User: The target is an arsenate reductase from Alphaproteobacteria, or possibly one domain of it. How can a nanobody grip a site that mixes acidic side chains, glutamines and hydrophobic patches?
Target: MEYSLIYYPKCSTCVKGLALLHEHGMKPQLINYMTEGLSETQIAQIGRMIGSVRAIIREKTAIEKGVELDQSDDALIAAIVSDLSLLQRPILIKVDEAIVGRPIEAMLALK
Starting nanobody: QVQLQESGGGLVQAGGSLRLSCAASGRTSSNYIMGWFRKAPGKEREFVAAISLLDGRTYYADSVKGRFAFSRDNAKNTVYLQMNSLKPEDTAVYYCVAGHAFPVRPEDPERYYYWGQGTQVTVSS

The two are predicted to dock like this:
């Protein structure tokens, strides 16, 4: 099954989320985005699949770094491309659908 | 599920050209990367080229850069690989592949979920 998981191995939610997916027979391809990178187009598409760019931003991190959350979607996407630590994780992707794994059980909706 | 059907292979003299086609049917998506791998006798499968359907970005193996070029027809869910200046070492079975466009390693065969049945390209001296 063609699942991809945007994840960061030092993120405990990502590790727990992956274990949960494995327990349910889901075996996503892992994208360690902090080392592999994501393009502006890829980040925009994730926002579109989820239906919200705000939902893919780590809000506490953005506030700590002085990133204005009330900016346009394009500006927020550009901020994430410039600093991938702003991207919320994990994100499970199945073809044209995506879900932020917070809580991790939400990702089971794509089974 | 996605089904991939290759066509356009054949016999051609060195220096000649062929155009490979790969038609995708089933649950297709603009979130896919599509491409080609090839297998020559006695060699491992080798990456040839890929195109992201999400953003149109292309990737080529060093051995084919400048000689092979992608195009696509979105209305037909088809990608094309124009192969120019063909050499005998391009002789192989060419497999169309498809996978999700978010993995950024197009050369890794394990990143592709779907594989066609292959089309033979033979380049004679």
């Amino acid at each position: 099954m063609e699942y991809s998981l945007i994840y960061y191995p030092k993120c405990s939610t990502c590790v727990k989320g992956l274990a949960l997916l494995h327990e349910h027979g889901m075996k996503p391809q892992l994208i360690n985005y902090m080392t592999e990178g994501l393009s502006e187009t890829q980040i925009a598409q994730i926002g579109r699949m989820i239906g919200s760019v705000r939902a893919i931003i780590r809000e506490k991190t953005a506030i700590e770094k002085g990133v204005e959350l009330d900016q346009s979607d394009d500006a927020l996407i550009a901020a994430i491309v410039s600093d991938l630590s702003l991207l919320q994780r994990p994100i499970l992707i199945k073809v044209d659908e995506a879900i932020v794994g917070r809580p991790i059980e939400a990702m089971l909706a794509l089974k | 599920q996605v089904q991939l059907q290759e066509s356009g292979g054949g016999l051609v003299q060195a220096g000649g050209s062929l155009r490979l086609s790969c038609a995708a049917s089933g649950r297709t998506s603009s979130n896919y990367i599509m491409g080609w791998f090839r297998k020559a006798p006695g060699k491992e499968r080798e990456f040839v080229a890929a195109i992201s359907l999400l953003d149109g970005r292309t990737y080529y193996a060093d051995s084919v850069k400048g000689r092979f070029a992608f195009s696509r027809d979105n209305a037909k869910n088809t990608v094309y690989l124009q192969m120019n200046s063909l050499k005998p070492e391009d002789t192989a079975v060419y497999y169309c592949v498809a996978g999700h466009a978010f993995p950024v390693r197009p050369e890794d065969p394990e990143r592709y979920y779907y594989w066609g049945q292959g089309t033979q390209v033979t380049v004679s001296s």

Advisor: It has to cover the greasy parts while giving buried polar groups partners to replace water. All structures and binding effects here are computed, not measured. Numbering is sequential along each chain, not an antibody scheme, and mutations are always in the binder. Each step is compared with the parent sequence, the best design so far.

User: In CDR3, V104 rests against the target's E36. Does V104M favour binding or disfavour it?

Advisor: Neither, the predictions suggest, so the parent stays. Methionine keeps that contact, apparently adding little.

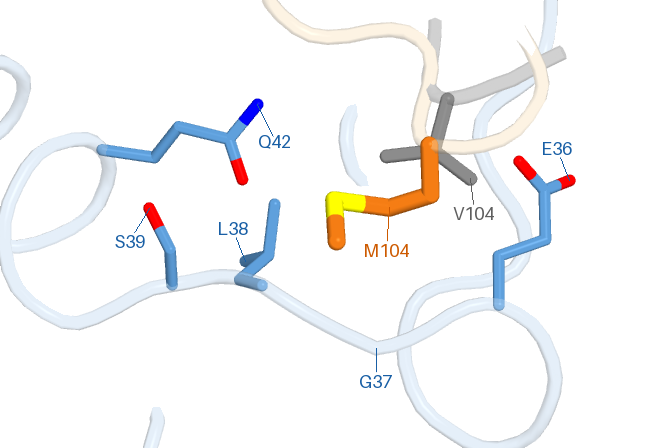
V104M near the target's E36 and G37, with the old side chain gray, the new one orange and target residues blue. Dashes in these pictures mark polar contacts in a single prediction; only those that persist from model to model count as bonds in the text.

User: In CDR1, N31 hydrogen-bonds to the target's Q45, D96 and V95 backbone. How would binding shift with N31H?

Advisor: It would likely weaken sharply, and the mutation is dropped. No reliable bound arrangement emerges. The ring probably cannot reproduce the small amide's bonding geometry.

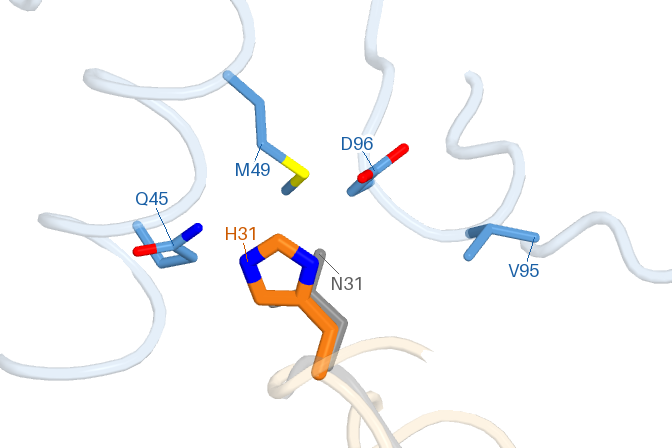
N31H beside the target's Q45, V95 and D96.

User: R111 in CDR3 forms a salt bridge with the target's E36. Sort R111M: stronger binder, weaker binder or no change?

Advisor: A stronger binder, as modelled, and the new parent. M111 makes no lasting contact, but the binder's Y32 now meets the target's V95, and its R105 pairs with E36. That second arginine may make the lost bridge dispensable.

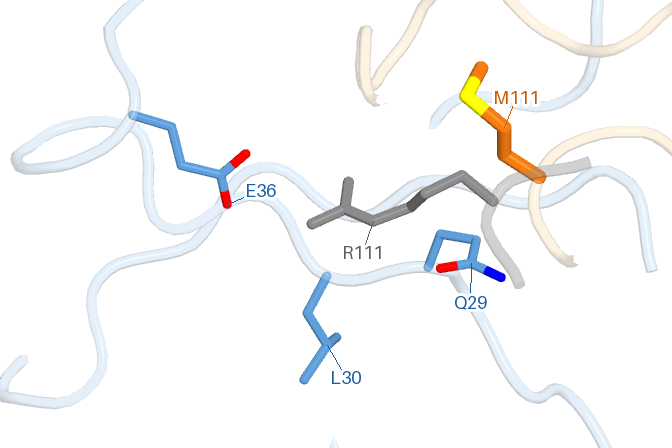
R111M near the target's Q29, L30 and E36.

User: In CDR3, R105 also bonds to the target's L30 backbone, and Y113 lies against its E2. With R105K and Y113F, would binding remain the same?

Advisor: No, it is predicted to decrease, so neither is kept. F113 reaches the target's M1, E2 and Q29, but K105 loses hold. The missing arginine contacts may be the cost.

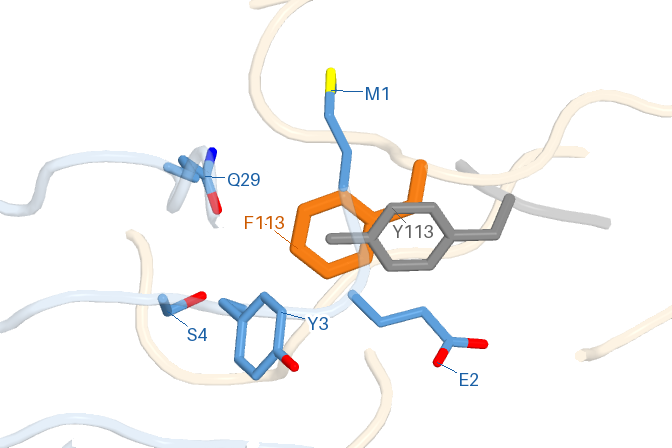
Y113F near the target's M1, E2 and Q29.

User: Does R105K alone, replacing that same arginine, bind more tightly than the parent?

Advisor: No, far less tightly in the prediction, and it is discarded. Lysine keeps the E36 salt bridge but loses the L30 bond. Charge alone seems insufficient; arginine's broad guanidinium can span both partners.

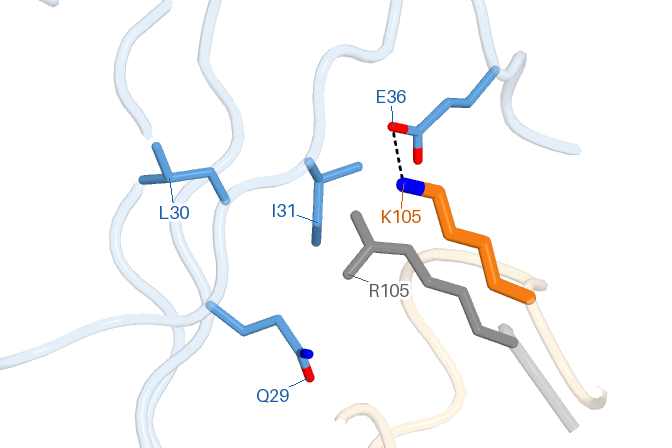
R105K near the target's L30 and E36.

User: N31 and R105 still hold their polar partners. Is a variant with N31F and R105N stronger or weaker?

Advisor: Much weaker by computation, with no dependable complex, so the parent stands. Phenylalanine lacks hydrogen-bonding groups and asparagine lacks arginine's reach, so either could be responsible.

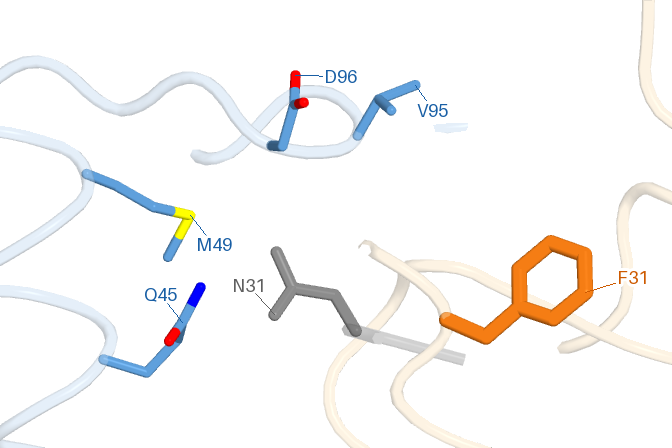
N31F beside the target's Q45, V95 and D96.

User: In CDR3, P103 touches the target's I31, and Y113 its E2. Do P103T and Y113F together favour binding?

Advisor: They are predicted to favour it, and both carry forward. T103 only grazes the target's Q42, F113 adds its Q29, and the binder's H100, V104 and M111 gain contacts. The loop may settle better, though neither mutation can claim the credit alone.

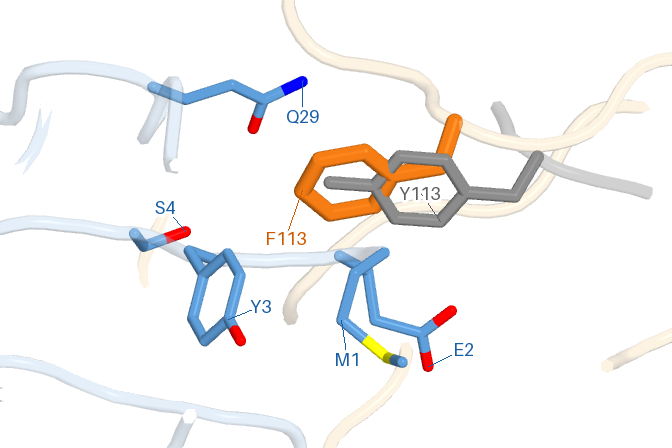
Y113F near the target's E2, Y3 and Q29.

User: N31 retains its bonds, while Y112 in CDR3 skims the target's Q29. How would binding shift with N31L and Y112T?

Advisor: It would likely fall steeply, so both are dropped. The complex is not convincingly placed. I suspect leucine's inability to replace the amide's bonds, but Y112T may contribute.

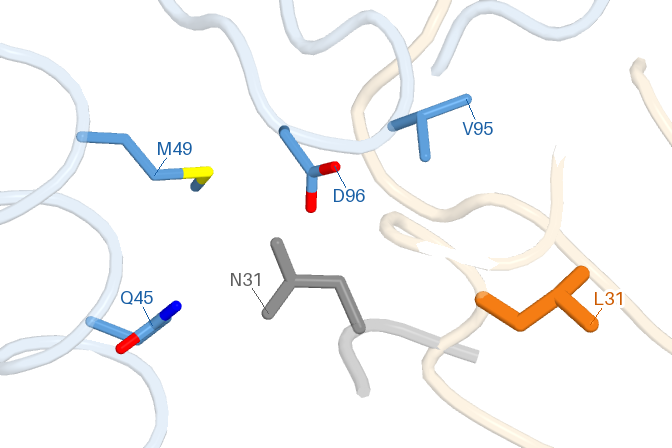
N31L, overlaid on the earlier design's pose, near the target's Q45, V95 and D96.

User: V104 sits against the target's E36 in this parent too. Which bin does V104M fall into now: stronger, weaker or unchanged?

Advisor: Stronger, as computed, and it joins the parent. Methionine still touches E36, while the binder's H100 gains the target's K94 and R105 regains the L30 backbone bond. Its earlier neutrality suggests that the benefit depends on the surrounding loop.

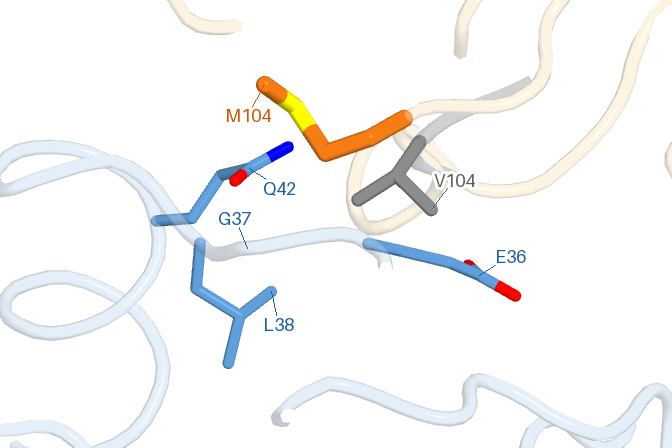
V104M near the target's E36, G37 and L38.

User: R105 holds the target's L30 and E36, and Y112 brushes its Q29. With R105Y and Y112L, would binding stay the same?

Advisor: No, it is expected to decrease, and the parent stays. Y105 hardly reaches E36, L112 remains peripheral, and the binder's H100 loses its bond to the target's V95 backbone. Removing arginine's charge and bonding plausibly explains this.

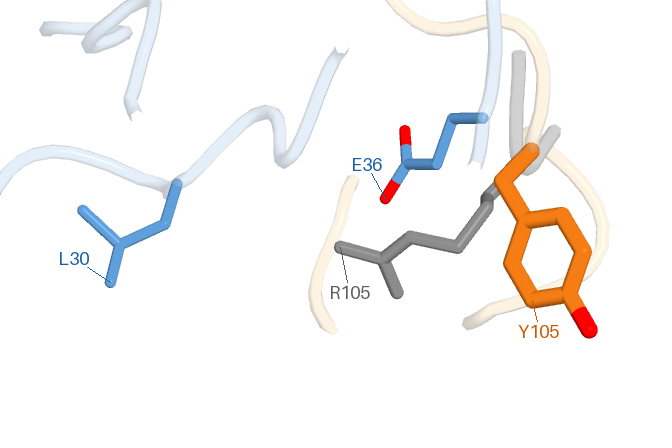
R105Y near the target's L30 and E36.

User: S30 in CDR1 has no stable contact, and M111 touches the target's Q29. Does a variant with S30Q and M111R bind more tightly?

Advisor: Yes, it is modelled as tighter and becomes the parent. Q30 just brushes the target's Q45. R111 bridges to E36 and leans on the target's I31, while the binder's T103 and M104 also bond to E36, though R105 loses L30. Arginine may suit the altered loop better than the original one, but its effect cannot be separated from S30Q.

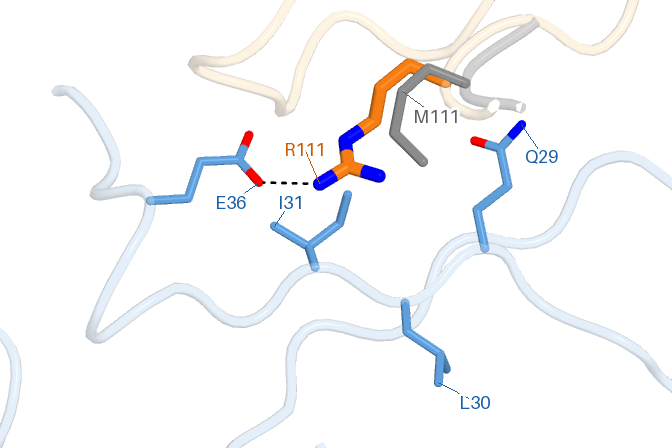
M111R near the target's Q29, I31 and E36.

User: D55 in CDR2 touches the target's T41, and F113 covers its E2, Y3 and Q29. Stronger or weaker with D55Y and F113L?

Advisor: Far weaker in the prediction, with no trustworthy placement, so neither survives. Tyrosine might crowd T41, or leucine might cover less than the flat ring.

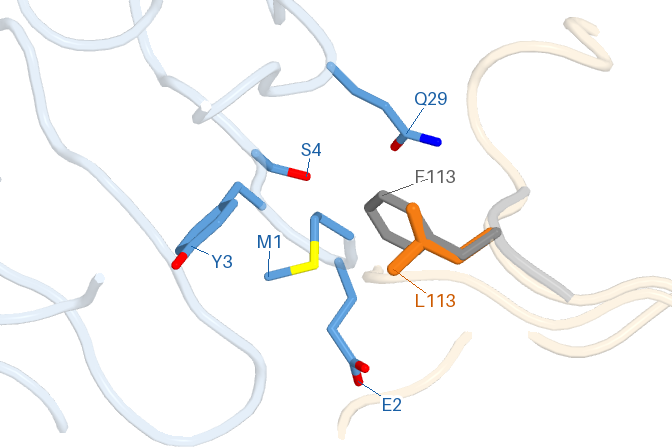
F113L, overlaid on the earlier design's pose, near the target's E2, Y3 and Q29.

User: At that same T41 contact, does D55S favour binding or disfavour it?

Advisor: Neither, the calculation suggests, and the parent is retained. Serine still touches T41, so the negative charge seems unnecessary.

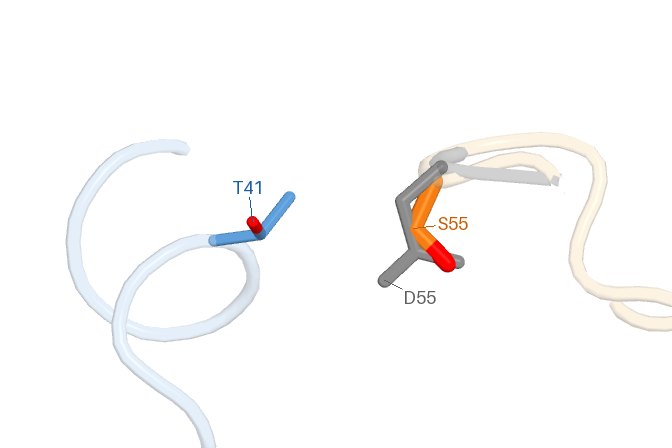
D55S beside the target's T41.

User: Y32 in CDR1 hydrogen-bonds to the target's E2 and rests on its V95, while D55 meets T41. How would Y32W with D55M shift binding?

Advisor: It would probably weaken greatly, and both are dropped. No credible complex forms. Tryptophan removes the bonding hydroxyl and both mutations add bulk, so the cause is unresolved.

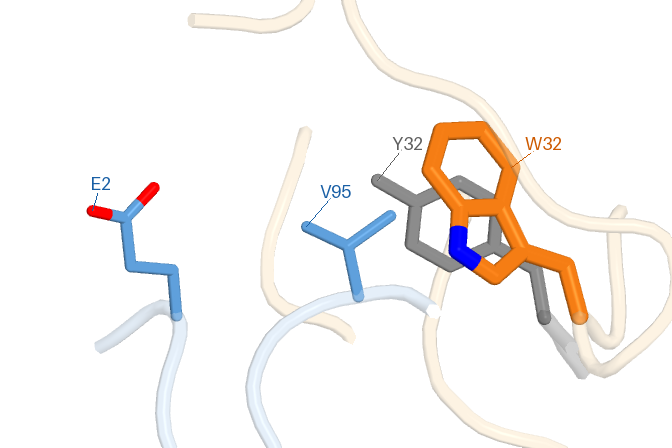
Y32W near the target's E2 and V95.

User: R111 engages the target's Q29, I31 and E36, and F113 its E2, Y3 and Q29. Sort R111N with F113I: stronger, weaker or unchanged?

Advisor: A much weaker predicted binder, so the parent holds. N111 scarcely reaches Q29, and I113 touches only the target's M1 and E2. R105 takes over the salt bridge, but the loop's hydrogen bonds to E36 vanish. The smaller side chains may leave CDR3 poorly supported.

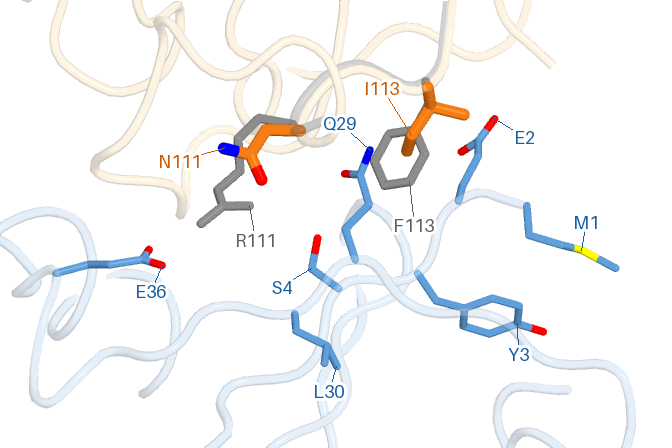
F113I and R111N near the target's E2, Q29 and E36.

User: E110 in CDR3 bonds through its backbone to the target's Q29. With E110R alone, would binding remain the same?

Advisor: Yes, about the same as modelled, and it is not adopted. R110 only skims Q29. Tolerating a charge reversal suggests that this side chain mostly faces solvent.

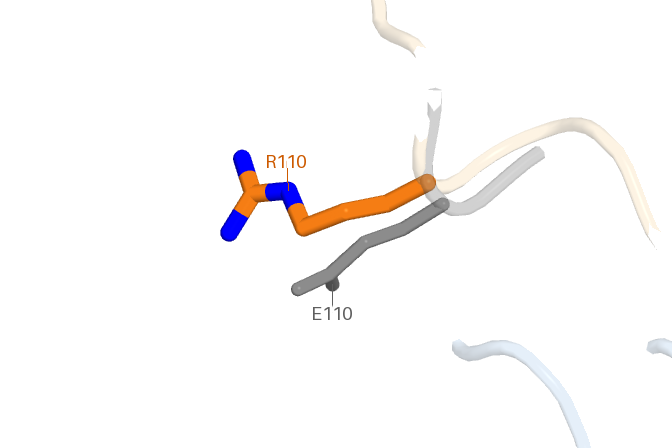
E110R, with no target residue close enough to draw.

User: T103 bonds to the target's E36 and, through its backbone, Q42; E110 still holds Q29. Does a variant with T103I and E110Q bind more tightly?

Advisor: No, it is predicted to bind less tightly and is set aside. I103 keeps only the Q42 bond, Q110 disengages, and the binder's M104 loses its backbone bond to E36. Since position 110 tolerates arginine, threonine's lost hydroxyl is the likelier cause.

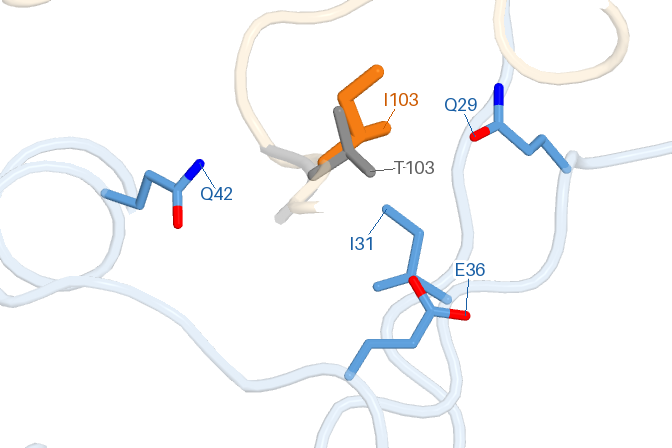
T103I near the target's E36 and Q42.

User: N31 still bonds to the target's Q45, D96 and V95 backbone. Is N31L alone stronger or weaker?

Advisor: Much weaker by prediction, with no reliable complex, and it is rejected. Leucine is close to asparagine in size, which points to the lost hydrogen bonds as the cause.

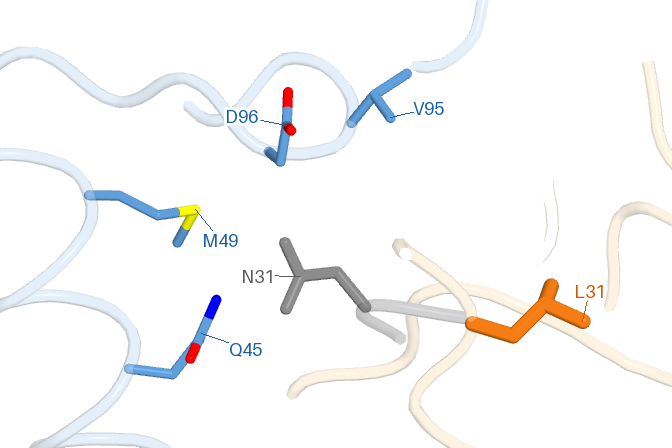
N31L beside the target's Q45, V95 and D96.

User: Which design is best overall, and what does this target want?

Advisor: The best carries S30Q, P103T, V104M and Y113F, with R111 restored. Its interface is confidently modelled, and its predicted binding far exceeds the start's.
Final nanobody: QVQLQESGGGLVQAGGSLRLSCAASGRTSQNYIMGWFRKAPGKEREFVAAISLLDGRTYYADSVKGRFAFSRDNAKNTVYLQMNSLKPEDTAVYYCVAGHAFTMRPEDPERYFYWGQGTQVTVSS

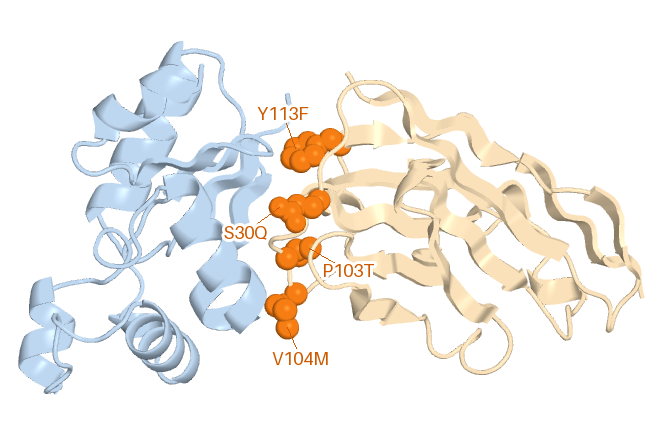
The final complex, with the target pale blue, the binder pale orange and side chains that differ from the start as orange spheres.

The predictions favour a small amide at binder position 31, bonding to the target's Q45, V95 and D96. Around the target's E36, they favour the binder's T103 hydroxyl, M104 and R105, with R111 supplying the final salt bridge, although the choices at 104 and 111 depend on context. An aromatic ring at 113 appears to suit the target's E2, Y3 and Q29.

The binder's L54, H100 and F102 also carry the modelled interface, with F102 against the target's hydrophobic I46, M49 and I93, but these positions are never varied. Position 110 tolerates a charge reversal, and 55 accepts serine.

The predictions argue against replacing N31 or R105, even conservatively. Bulk at 32 or 55, aliphatic residues at 113 and isoleucine at 103 also look unfavourable, though that evidence comes only from paired mutations.